# Side-chain swaps in a minibinder against a GDSL family lipase

The target was a GDSL family lipase from Sphingomonadaceae.

Target sequence: MARRAVLPLSLALAAGPALAQVPQQPPPVPPPAPGAVSAMTAQPCPPDRDPLTDWPSQCRYREANRAVDKASRAVFIGDSITEFWLRTAPGLFAAGVVDRGVSGQTCPQIMARFYQDAVRLRPRVVHIMCGTNDVAGNTGPTSPDDYANAVLAMVDMARANGIAVVIGSILPAGAFSWRVGYRPAPEIAALNAWLRDLAQQRGLVFADYYAAMAGPDGAMKPGLANDGVHPNAAGYAIMEPIARAALAEAERRARKP

Starting binder sequence: MGFELTEEEYEEIMEEALEYAEEKVGISAERFRRNRVNYYQRVIFLADSPEDLLELIKEEIKK

All structures and binding effects described here were computed, and none was measured.

## E7H+R31H

E7H+R31H likely made the binder neither tighter nor looser than the starting design, which remained the running best. In the first helix, H7 gained a hydrogen bond to the backbone of target S177. In the second, H31 lost arginine's salt bridges to target D48 and D50. Gain and loss may have cancelled.

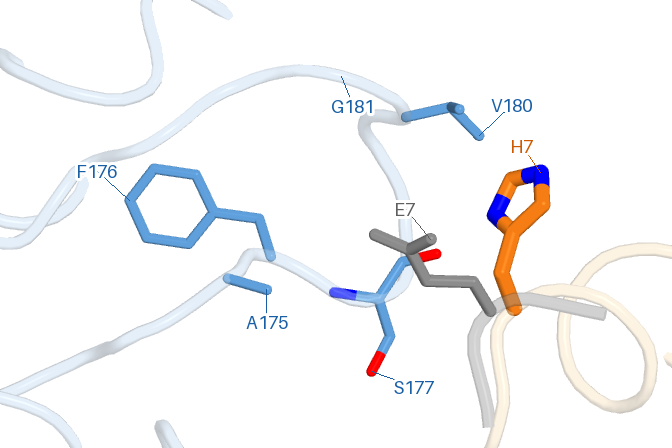
E7H beside target A175, F176, S177, V180 and G181, with the old side chain gray, the new one orange and target residues blue. Throughout, dashed lines are the polar contacts of just the one model drawn; the text goes by what most predictions agree on, which may be fewer bonds.

## E11Q+F45S

The E11Q+F45S variant was predicted to bind tighter than the running best and replaced it. Q11 only grazed target V180, where glutamate had rested. In the second helix, F45 had lain against target S80, F84, H230 and Y236, whereas serine hydrogen-bonded to the backbone of target P231. A small polar group may suit this spot, although neither swap was tested alone.

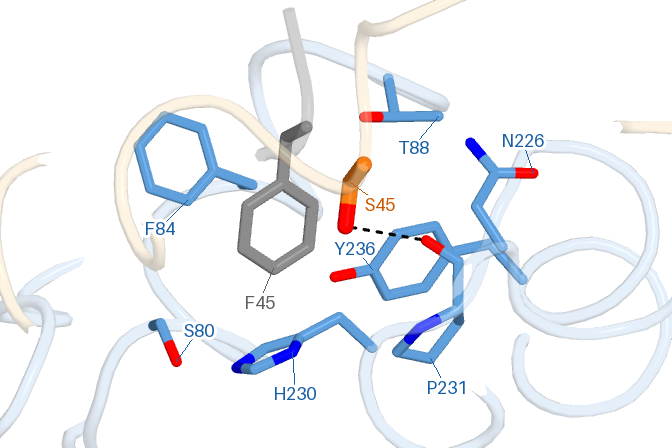
F45S among target S80, F84, H230, P231 and Y236.

## E23K

For E23K, the computed outcome was flat for binding, and the running best stood. Neither side chain at this first-helix position held a contact with the target, which probably explains why reversing the charge mattered little.

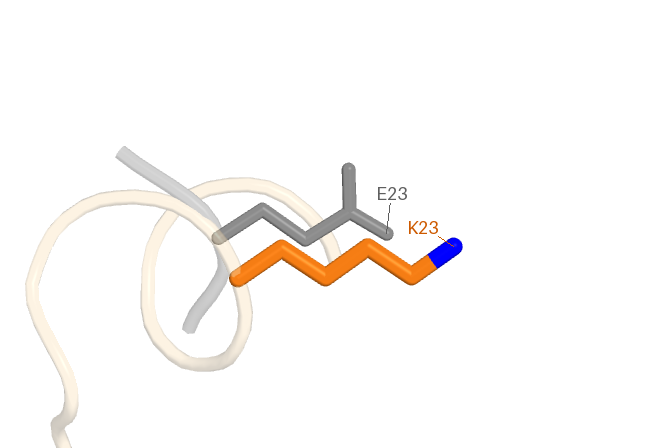
E23K, with no target residue near enough to draw.

## Q11D+R34A+R42L

Q11D+R34A+R42L likely made the binder looser and was dropped. D11 drifted out of contact, and A34 lost the salt bridge to target D50. L42 escaped a close like charge, target R49, and lay against that residue and target E83 and S103. Removing both second-helix arginines may have weakened attraction to this partly acidic surface.

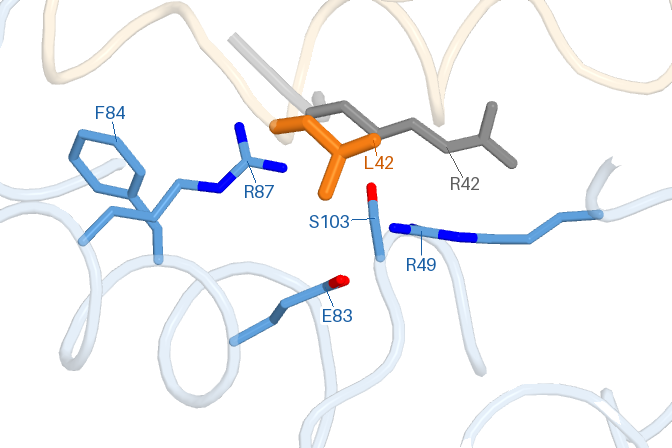
R42L with target R49, E83, F84, R87 and S103.

## Y10F+D48E

The Y10F+D48E variant and the running best were predicted to bind about equally, so neither swap was kept. In the first helix, phenylalanine rested against target S177 and W178 as tyrosine had. The binder's own position 48, in a loop, made no lasting contact with either acidic side chain in place.

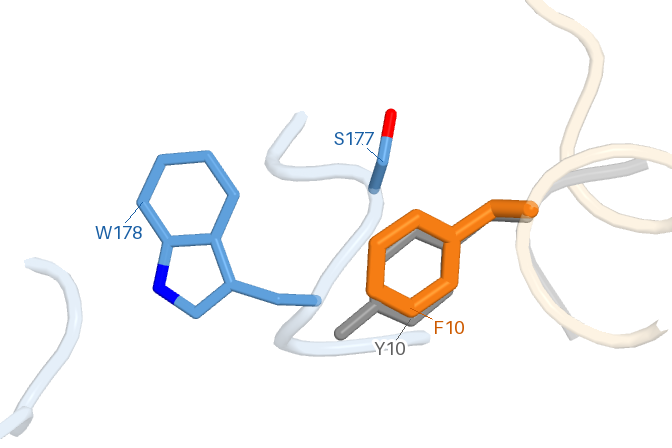
Y10F against target S177 and W178.

## L18K+R31K+V37I

The computed outcome of L18K+R31K+V37I was positive for binding, making it the running best. Position 18 stayed off the interface. K31 kept the salt bridge to target D48 but not to D50, and I37 preserved valine's contact with target W178. Binder F3 also gained a backbone hydrogen bond to target N226. The larger isoleucine may fit the tryptophan better, but its share was not isolated.

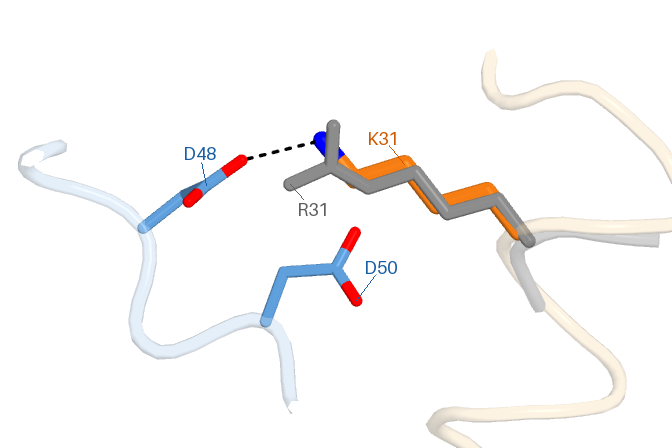
R31K near target D48 and D50.

## G2E+L5A

G2E+L5A, in the N-terminal loop, likely loosened binding and was discarded. E2 made no stable contact. A5 kept the backbone pairing with target N226 and added a backbone hydrogen bond to target S177, but lost leucine's packing against target D227. Binder F3 also let go of target N226, suggesting that leucine helped seat the loop.

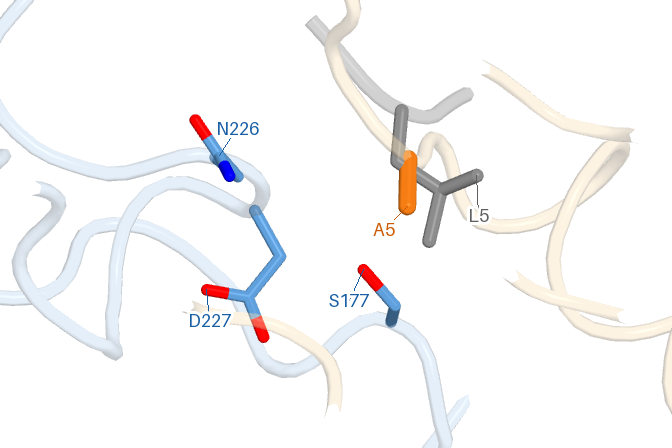
L5A with target S177, N226 and D227.

## Y10F

Alone, Y10F was predicted to bind much like the running best and was not retained. Either ring lay against target S177 and W178, so the hydroxyl appeared dispensable.

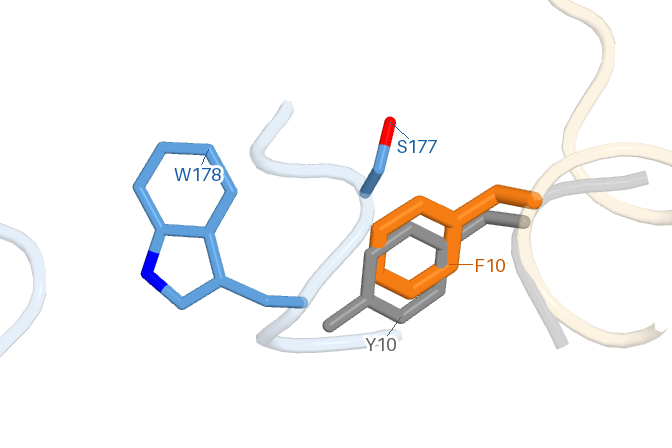
Y10F beside target S177 and W178.

## L5Y+Y10L+R34M

For L5Y+Y10L+R34M, the computed outcome was strongly negative for binding, and the swaps were dropped. Previously, L5 had touched target N226 and D227, Y10 had covered target S177 and W178, and R34 had paired with target D50. The variant could not be placed reliably, leaving no new contacts to explain the decline.

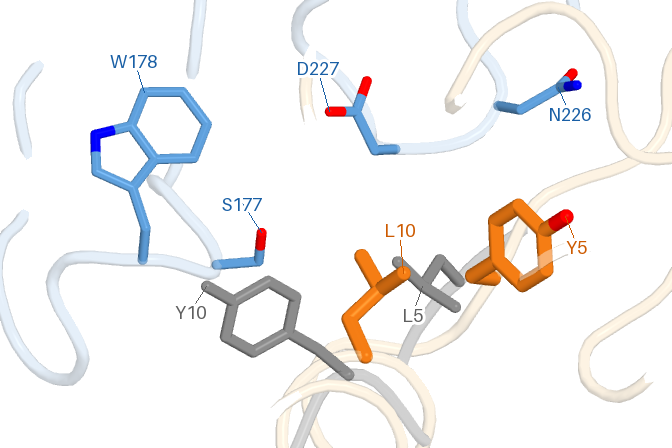
L5Y+Y10L with target S177, W178, N226 and D227.

## N35L+L46K

N35L+L46K likely gave a looser binder than the running best and was set aside. L35 gained contact with target P51 and L52, but K46 abandoned leucine's place against target F84 and R87. Lysine plausibly suited neither the aromatic ring nor the positive arginine.

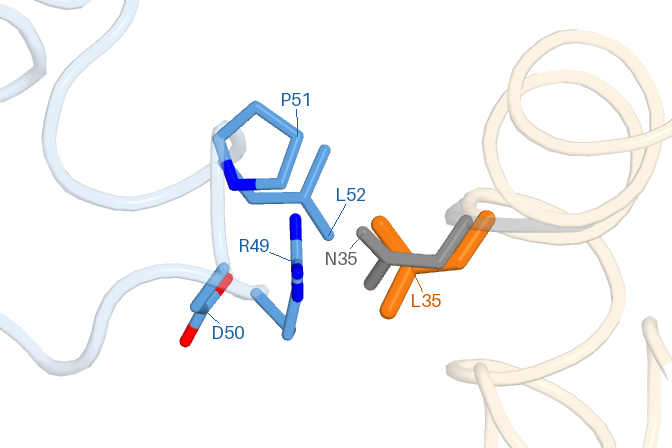
N35L near target R49, D50, P51 and L52.

## Y40R+I44H

The Y40R+I44H variant was predicted to bind far more weakly and was rejected. In the second helix, Y40 had leaned on target W178 and hydrogen-bonded to target D227, while I44 had nestled against target N226, D227 and H230. No dependable arrangement emerged for the variant, so the loss of this packing is only a possible cause.

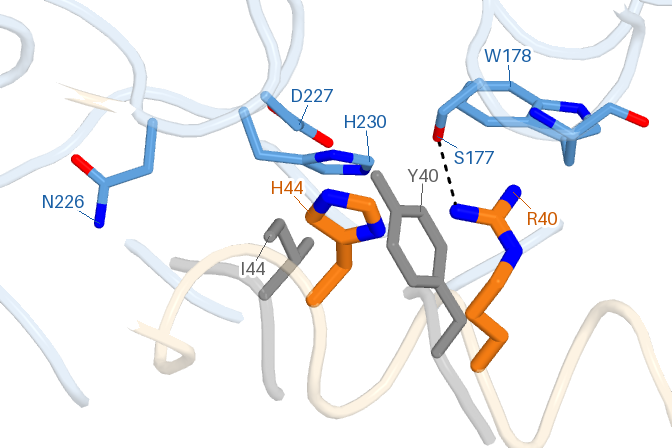
Y40R+I44H among target S177, W178, N226, D227 and H230.

## V43A

V43A was computed to be positive for binding and became the running best. Valine had only brushed target F84, and alanine made no persistent contact. Elsewhere in the second helix, I37 reached target N138, while R42 lost a hydrogen bond to the backbone of target R49. The helix may have settled differently, but the contacts offered no clear explanation.

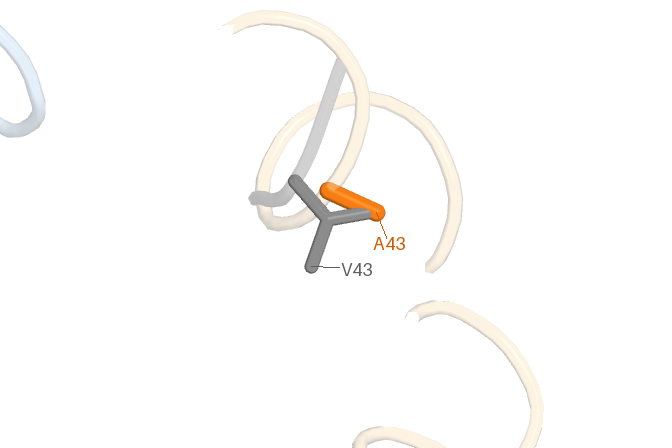
V43A, with no target residue close enough to show.

## Y10T+N35R+I44L

Y10T+N35R+I44L likely made the binder much looser, leaving the running best unchanged. Threonine removed the ring facing target W178, arginine added charge near target R49, and leucine altered the branching beside target D227 and H230. Without a trustworthy model of the complex, the cause remained open.

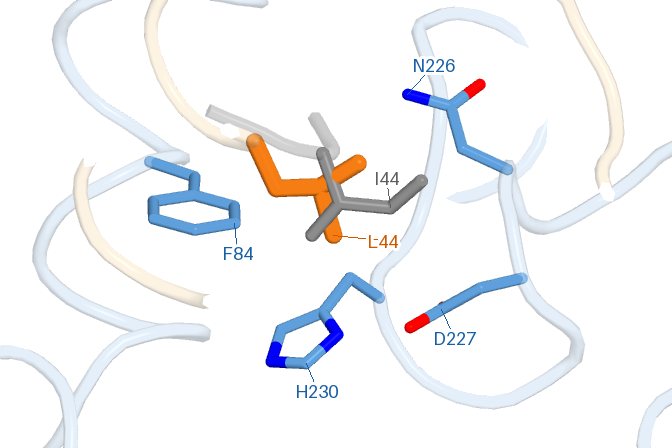
I44L with target F84, N226, D227 and H230.

## Y10I+N35M+I44K

Against the running best, Y10I+N35M+I44K was predicted to bind far more weakly and was discarded. Its position on the target was again uncertain. Since N35 had scarcely met the target, losing the Y10 ring or the hydrophobic I44 seemed the likelier cause.

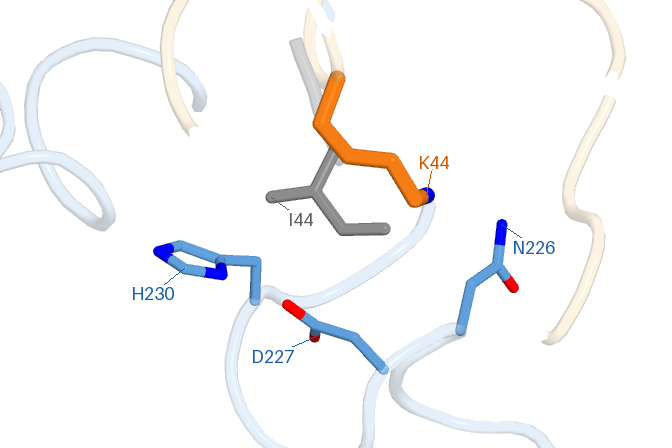
I44K near target N226, D227 and H230.

## L5F+R36I+I37R

The computed effect of L5F+R36I+I37R on binding was strongly negative, and it was not carried forward. F5 still touched target D227 but lost the backbone pairing with target N226, and I36 lost a glancing contact with target W178. R37 stayed against target N138 and W178, adding a hydrogen bond to the former. A displaced loop or a charge at position 37 may have outweighed that bond.

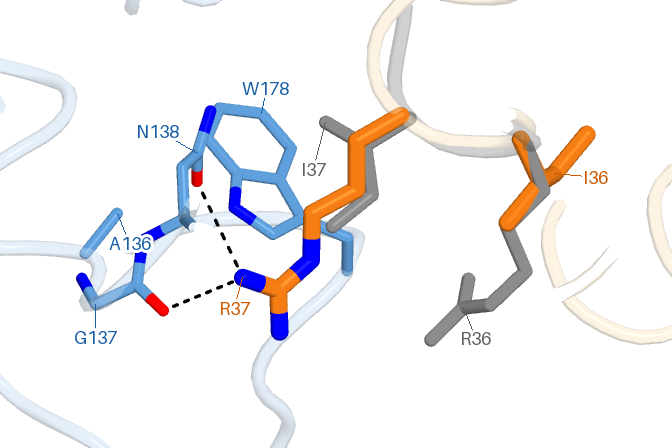
R36I+I37R beside target A136, G137, N138 and W178.

## L5V

L5V likely loosened binding relative to the running best, so leucine stayed. Like alanine, valine kept the backbone pairing with target N226 and reached target S177, but lost the packing against target D227. Binder F3 again lost its hydrogen bond to target N226. This single swap supported the inference that leucine's reach positions the loop.

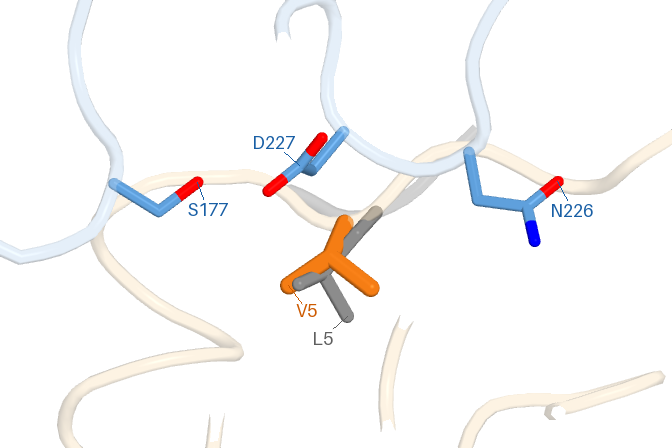
L5V with target S177, N226 and D227.

## E9D+N38I

The E9D+N38I variant was predicted to bind tighter and became the running best. Position 9 stayed clear of the target. N38 had skimmed target P51, S103 and G104, whereas isoleucine settled against the nonpolar proline ring. Binder R42 gained a salt bridge to target E83, though it also neared the positive target R60 and R87. The new packing and salt bridge may explain the gain, but neither swap was isolated.

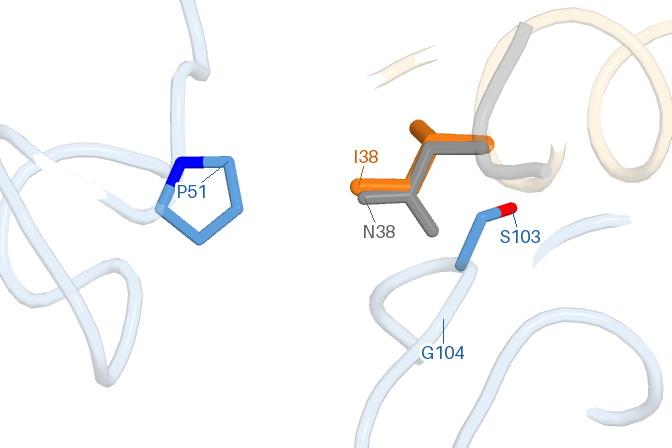
N38I beside target P51, S103 and G104.

## E9D+E11Q+L18K+R31K+V37I+N38I+V43A+F45S

The overall best design carried these swaps and was predicted to bind far better than the start, with a confidently modelled interface.

Final binder sequence: MGFELTEEDYQEIMEEAKEYAEEKVGISAEKFRRNRIIYYQRAISLADSPEDLLELIKEEIKK

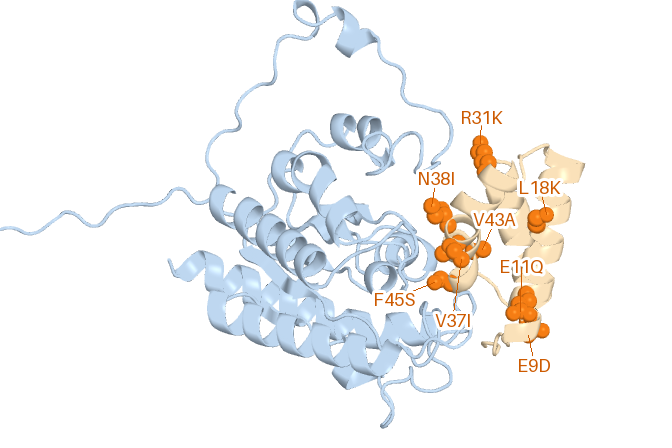
The final complex, with the target pale blue, the binder pale orange and side chains that differ from the start as orange spheres.

## What this target wants from a binder

The predictions favored an interface carried by the binder's second helix, supported by its first helix and N-terminal loop. Around target W178, they favored an aromatic ring at binder position 10, either tyrosine or phenylalanine, together with hydrophobic I37 and with Y40, which also hydrogen-bonded to target D227. Along the target loop bearing N226, D227 and H230, they favored leucine at position 5 and isoleucine at 44.

The best-ranked design also placed hydrophobic I38 against target P51 and L46 against target F84 and R87. It had a small alanine at 43, a serine at 45 bonding to the target backbone, and polar Q41, never varied, bonding to target G104 and N133. Positive side chains at binder positions 31, 34 and 42 paired with target D48, D50 and E83, respectively.

The predictions disfavored shortening L5. Less certainly, because these swaps came in groups, they argued against aromatic residues at position 5, nonaromatic ones at 10, positive charges at 37, 40, 44 or 46, and removing R34 and R42 together.